# Designing a minibinder against an Hpt domain-containing protein

The target is an Hpt domain-containing protein from Bacillota, or possibly one domain of it: MDKMVLVDAGIDYDGGLKRCLNDTSLYERVLCKFPGDKSYSKIVEALESADAKAAFEAAHTLKGVSANLGLTDLYDSVFPLVEELRNASDTGGAAPLMPSVTSNYERVIKALEAAQ

The starting design is a 70-residue minibinder: DEEEEEERRERRRLRRIQRILIRAMRRFLDRPESRDGDGGGSDDDDEELFRFLLRLLFKFTDIFDRLEAR

Here is the predicted structure of the unmutated complex.
Amino acid sequence: MDKMVLVDAGIDYDGGLKRCLNDTSLYERVLCKFPGDKSYSKIVEALESADAKAAFEAAHTLKGVSANLGLTDLYDSVFPLVEELRNASDTGGAAPLMPSVTSNYERVIKALEAAQ
Amino acid sequence: DEEEEEERRERRRLRRIQRILIRAMRRFLDRPESRDGDGGGSDDDDEELFRFLLRLLFKFTDIFDRLEAR
């Protein structure tokens, strides 16, 4: 994969590679599993249903996956979304946070699909 | 001396665990994945297993990095 394309998409490639004991092929295969993760679509579905608890759980999952894969820009945008939805009674506070989440998510997906 | 030797033992143990997790992840990734259109419960189970293995790799690598810094 082209490391610079991934770094430009907000991926901490060196950090993720270290987590895989510097096995480049393993880390890149792990990264390529991310497009199959359903957490982002579950956030969108939960917000469409005004289900604050489901939105929180999906956002929390996406935050964890982002951290573990080294998706730093996505992680940074999801973190405040998780905190907004924590113990929220409605989903209205998520709306201003979603453009950054969606933008960072789509950048990662585009880069990973192009690198395949 | 004794403290330094105990740290070496812990690093060896953690490295062994990391190798086991790396093999488990490689084995998981070597499974067939071309049936992503099925939408069945096995796809959800695979996603959960992937996240679990990934979380374990992250946790033990982070612990290992802290020990290496000391």
């Amino acid at each position: 994969m082209d490391k610079m394309v991934l770094v430009d998409a907000g991926i901490d490639y060196d950090g993720g590679l270290k987590r895989c004991l510097n096995d480049t092929s393993l880390y890149e295969r792990v990264l390529c599993k991310f497009p199959g993760d359903k957490s982002y679509s579950k956030i969108v579905e939960a917000l469409e249903s005004a289900d604050a608890k489901a939105a929180f759980e999906a956002a929390h999952t996406l935050k964890g996956v982002s951290a573990n894969l080294g998706l730093t820009d996505l992680y940074d945008s999801v973190f405040p979304l998780v905190e907004e939805l924590r113990n929220a009674s409605d989903t209205g506070g998520a709306a201003p946070l979603m453009p950054s989440v969606t933008s960072n998510y789509e950048r990662v997906i585009k880069a990973l699909e192009a690198a395949q | 001396d004794e403290e330094e030797e105990e740290e070496r033992r812990e690093r060896r143990r953690l490295r062994r665990i990391q190798r086991i997790l790396i093999r488990a992840m490689r084995r998981f990734l070597d499974r067939p994945e071309s049936r992503d259109g099925d939408g069945g419960g096995s796809d959800d189970d695979d996603e959960e297993l992937f996240r679990f293995l990934l979380r374990l790799l992250f946790k033990f690598t982070d612990i290992f990095d802290r020990l290496e810094a000391r």

The site is mostly helical. It combines nonpolar target residues (C20, L21, L26, V30, V65, L69) with basic ones (K18, R19, R29, K33, K38) and two loop aspartates, D23 and D37. The binder's helix 1 lies against target residues between C20 and K33, while helix 2 reaches from target K38 across N68 to K18. All structures and binding outcomes here are computer predictions rather than measurements.

1. For R35K, the predicted change in binding is nil. Neither arginine nor lysine makes a lasting target contact from this helix 1 position, and the positive charge is conserved. The starting design is retained.

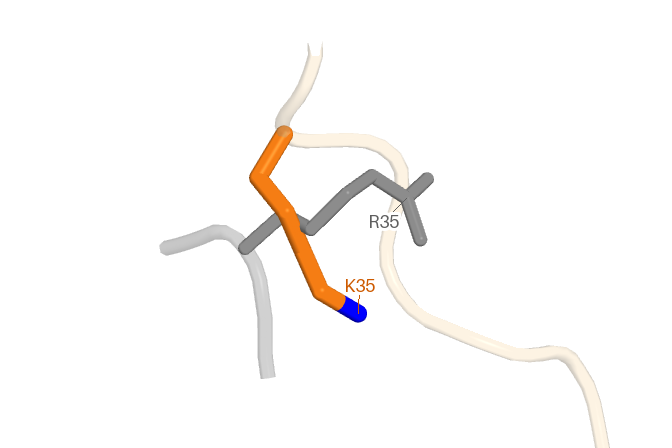
R35K, with the old side chain gray and the new one orange; target residues, blue in close-ups, are too distant to be drawn here. In every panel, a dashed line is a polar contact in that particular model; the text counts only contacts that most of the models share.

2. By the model's reckoning, R51Y binds more weakly than the starting design. On helix 2, R51 forms a salt bridge with target D37 and rests against target T61 and V65, whereas tyrosine cannot be placed reliably. A rigid, neutral ring probably cannot replace arginine's combination of reach and charge. R51 stays.

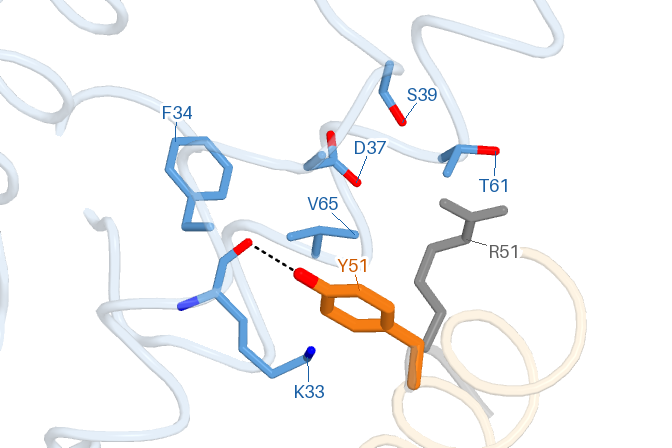
R51Y beside target D37, S39, T61 and V65.

3. The P32E variant's predicted grip on the target is tighter than before. Proline makes no stable target contact, but glutamate lies against target K33 and pairs with its charge. Nearby, binder E33 gains a salt bridge to target R29, while binder L29 loses a backbone hydrogen bond to that residue. Either the added charge or relief of proline's strain on helix 1 could contribute. P32E is carried forward.

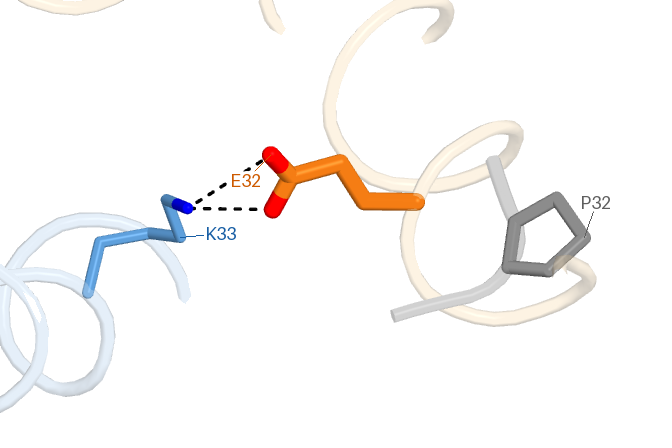
P32E beside target K33.

4. If we introduce F58L, we expect looser binding than in the best design so far. The F58 ring on helix 2 leans on target R19 and N68, while leucine has no well-defined placement. Its branched shape may fit this polar surface poorly, and the mutation is dropped.

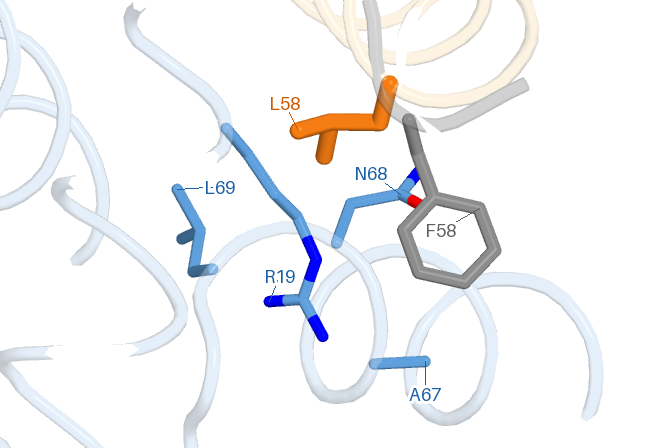
F58L beside target R19, A67, N68 and L69.

5. Introducing E47W leaves computed affinity unchanged. On helix 2, E47 sits near the like charge of target D37, but also touches D37 and K38 and hydrogen-bonds to the K38 backbone. Tryptophan instead contacts target K33 and D37, hydrogen-bonding to the latter. The gains and losses appear to cancel, and E47 stays.

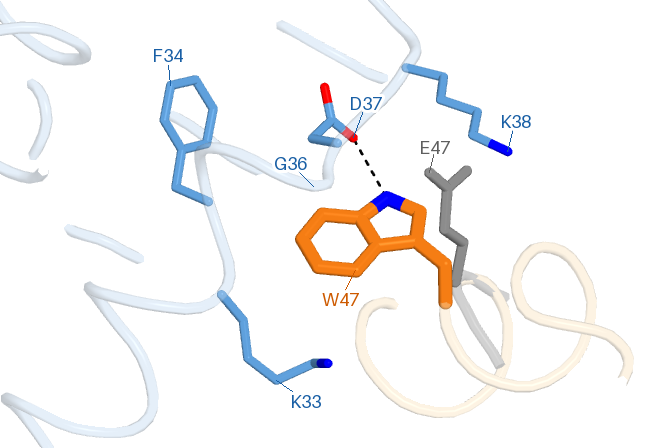
E47W beside target K33, D37 and K38.

6. D44Q is predicted to leave the binder about as potent as the best design so far. On helix 2, D44 only grazes target K38 and K42, and glutamine holds no persistent contact. Binder E47 also stops packing against target D37 and K38, which suggests that this packing matters little. The mutation is not kept.

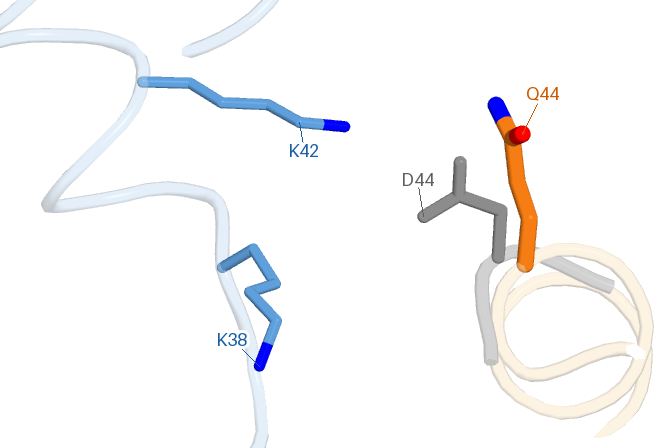
D44Q beside target K38 and K42.

7. For E32Q, predicted binding holds level. Glutamine gives up the salt bridge with target K33 and merely brushes that residue. We can infer that the gain in trial 3 owes more to removing proline than to this charge pair. E32 remains.

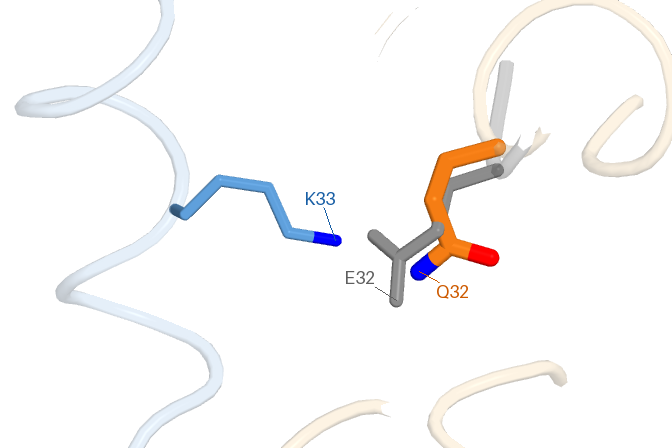
E32Q beside target K33.

8. The model rates F58Y as about as good a binder as the best design so far. Tyrosine preserves the ring's contacts with target R19 and N68 and adds target A67, while binder E47 loses its packing against target D37. The extra contact brings no net benefit, and the mutation is set aside.

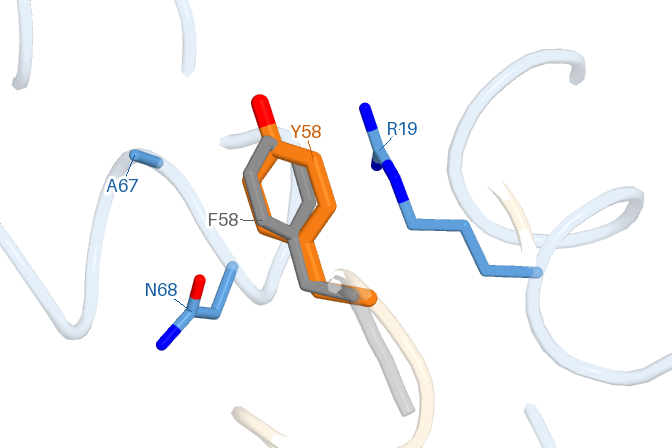
F58Y beside target R19, A67 and N68.

9. The F50M variant's modelled grip is looser than before. F50 projects from helix 2 onto target V30 and K33, but methionine finds no settled position. A flexible chain probably covers this patch less well than a flat ring, so F50 stays.

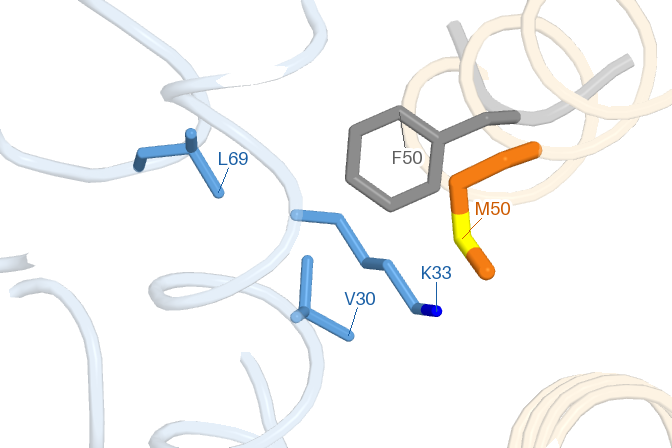
F50M beside target V30, K33 and L69.

10. If we introduce F58G, the prediction is tighter binding. Glycine scarcely reaches target R19 and N68, where the ring rested. Binder T61 gains contact with target K18, and binder E47 loses its packing and hydrogen bond at target D37 and K38. These contacts do not readily explain the gain. Perhaps aromatic rings are tolerated here and leucine fits awkwardly, while having no side chain lets the helix settle better. F58G is carried forward.

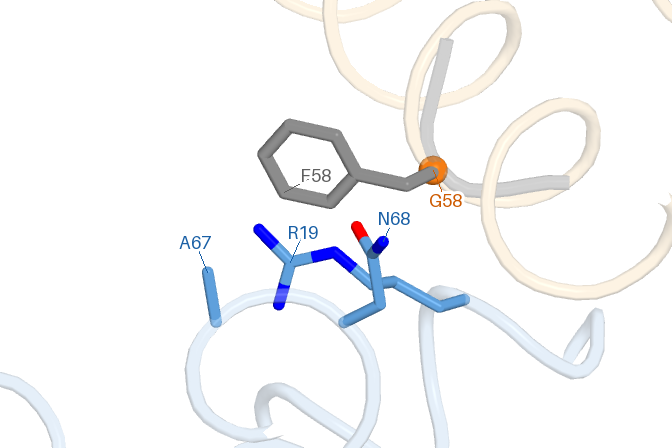
F58G beside target R19, A67 and N68.

11. Introducing L29W sharply decreases predicted affinity. Binder L29, on helix 1, nestles against target R29 and K33, whose long side chains offer nonpolar surface below their charged tips. Tryptophan cannot be positioned with confidence and is plausibly too bulky for the space. L29 stays.

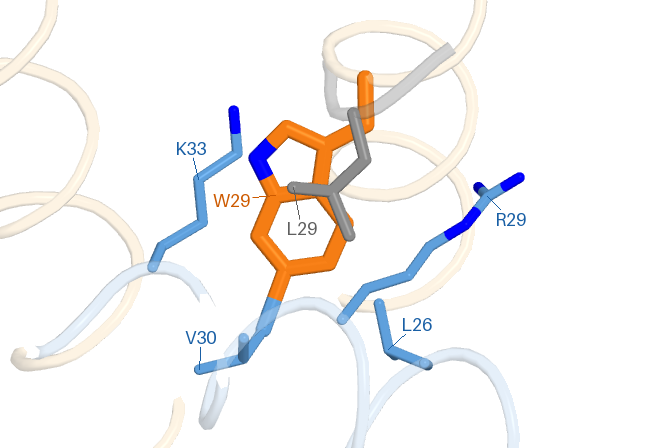
L29W beside target L26, R29, V30 and K33.

12. L57I is expected to make the binder more potent than the best design so far. On helix 2, leucine only skims target R19, whereas isoleucine packs against it, perhaps because it branches closer to the backbone. Binder E47 also gains a salt bridge with target K38, and binder T61 loses contact with target K18. L57I is carried forward.

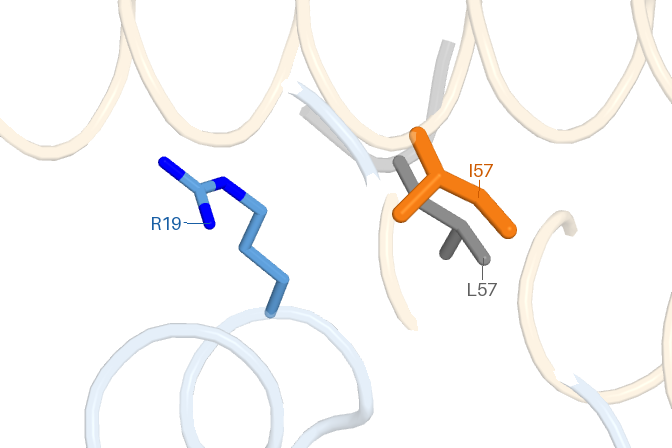
L57I beside target R19.

13. For L29F, predicted binding moves steeply downward. Leucine contacts target R29 and K33 and, in this design, makes a backbone hydrogen bond to R29. Phenylalanine, like tryptophan, has no dependable placement, strengthening the inference that aromatic rings do not fit here. L29 stays.

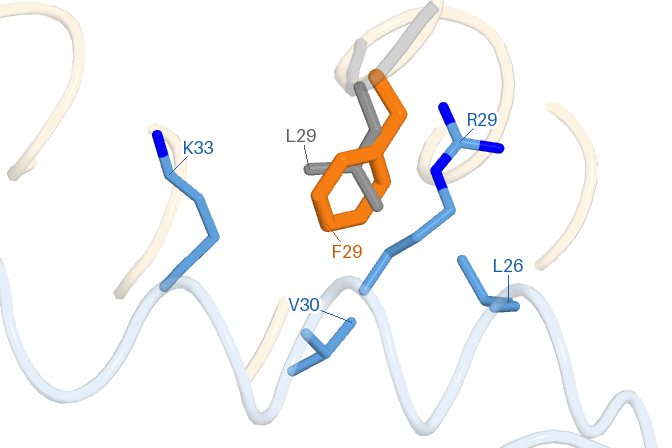
L29F beside target L26, R29, V30 and K33.

14. By the model's reckoning, F50W is a weaker binder than the best design so far. Tryptophan keeps the contacts with target V30 and K33 and adds target F34, V65 and L69, while the salt bridge to target K38 passes from binder E47 to D44. Touching more residues need not mean fitting better, and the larger ring may displace the helix. F50 stays.

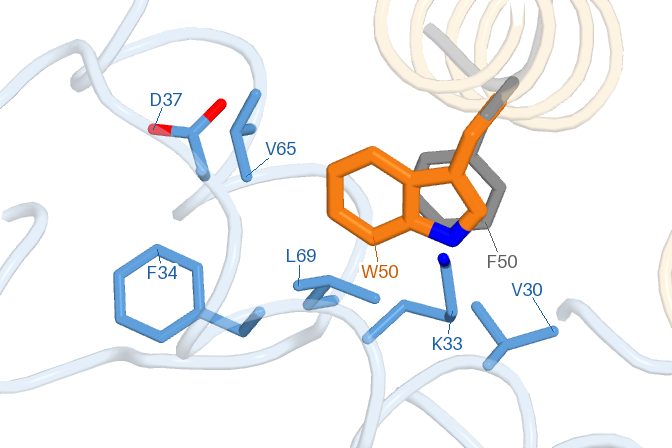
F50W beside target V30, K33, F34, V65 and L69.

15. The E33W variant's computed grip is far looser than before. On helix 1, E33 forms a salt bridge with target R29, whereas tryptophan makes no lasting target contact. The bridge from binder E47 to target K38 also disappears. Losing these charge pairs probably contributes to the decline, and E33 stays.

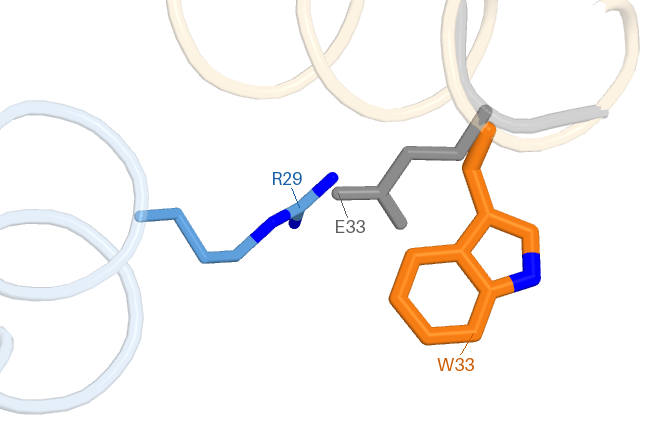
E33W beside target R29.

16. If we introduce L29M+I57G, we expect much looser binding. Binder L29 contacts target R29 and K33, and binder I57 contacts target R19, but neither replacement can be placed reliably. Packing on both helices may suffer, although the two effects cannot be separated. Both mutations are dropped.

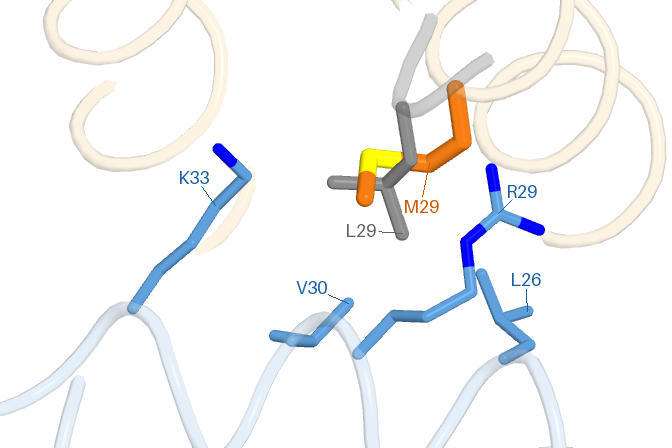
L29M beside target L26, R29, V30 and K33.

17. Introducing I22L+T61G increases predicted affinity. On helix 1, leucine covers target C20, L21 and L26, just as isoleucine does. On helix 2, glycine gives up most of threonine's contact with target R19. Binder E68 gains a salt bridge with target K18, while binder E47 loses its bridge to target K38. Neither mutation can be credited alone, and both are kept.

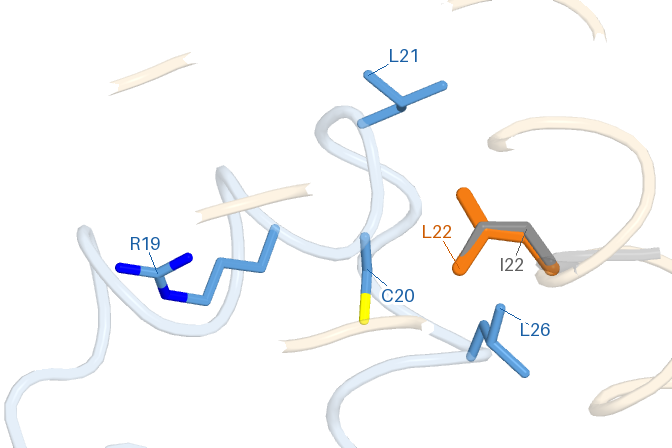
I22L beside target R19, C20, L21 and L26.

The best design overall carries I22L+P32E+L57I+F58G+T61G. Its interface is modelled with confidence, and it is predicted to bind far better than the starting design.

Its sequence is: DEEEEEERRERRRLRRIQRILLRAMRRFLDREESRDGDGGGSDDDDEELFRFLLRLIGKFGDIFDRLEAR

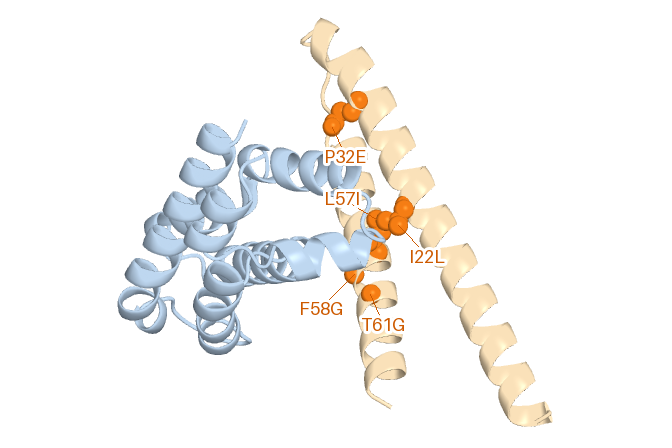
The final complex, with the target pale blue, the binder pale orange and the side chains that differ from the start as orange spheres.

For this target, the predictions favor closely fitted nonpolar side chains bordered by complementary charges. Binder position 29 prefers leucine against target R29 and K33, position 50 phenylalanine against target V30 and K33, and position 57 isoleucine against target R19. Binder L22, M25 and L54 extend this nonpolar face, though none is tested alone.

Among the charges, the predictions favor keeping binder E33 opposite target R29 and binder R51 opposite target D37. Further salt bridges, not tested directly, join binder R26 to target D23, binder D30 to target R29, and binder D65 and E68 to target K18. Binder position 32 accepts glutamate or glutamine, and glycine does best of the residues tried at 58.

In the binder, the predictions argue against proline at 32, aromatic rings at 29, tryptophan at 33, methionine or tryptophan at 50, tyrosine at 51 and leucine at 58.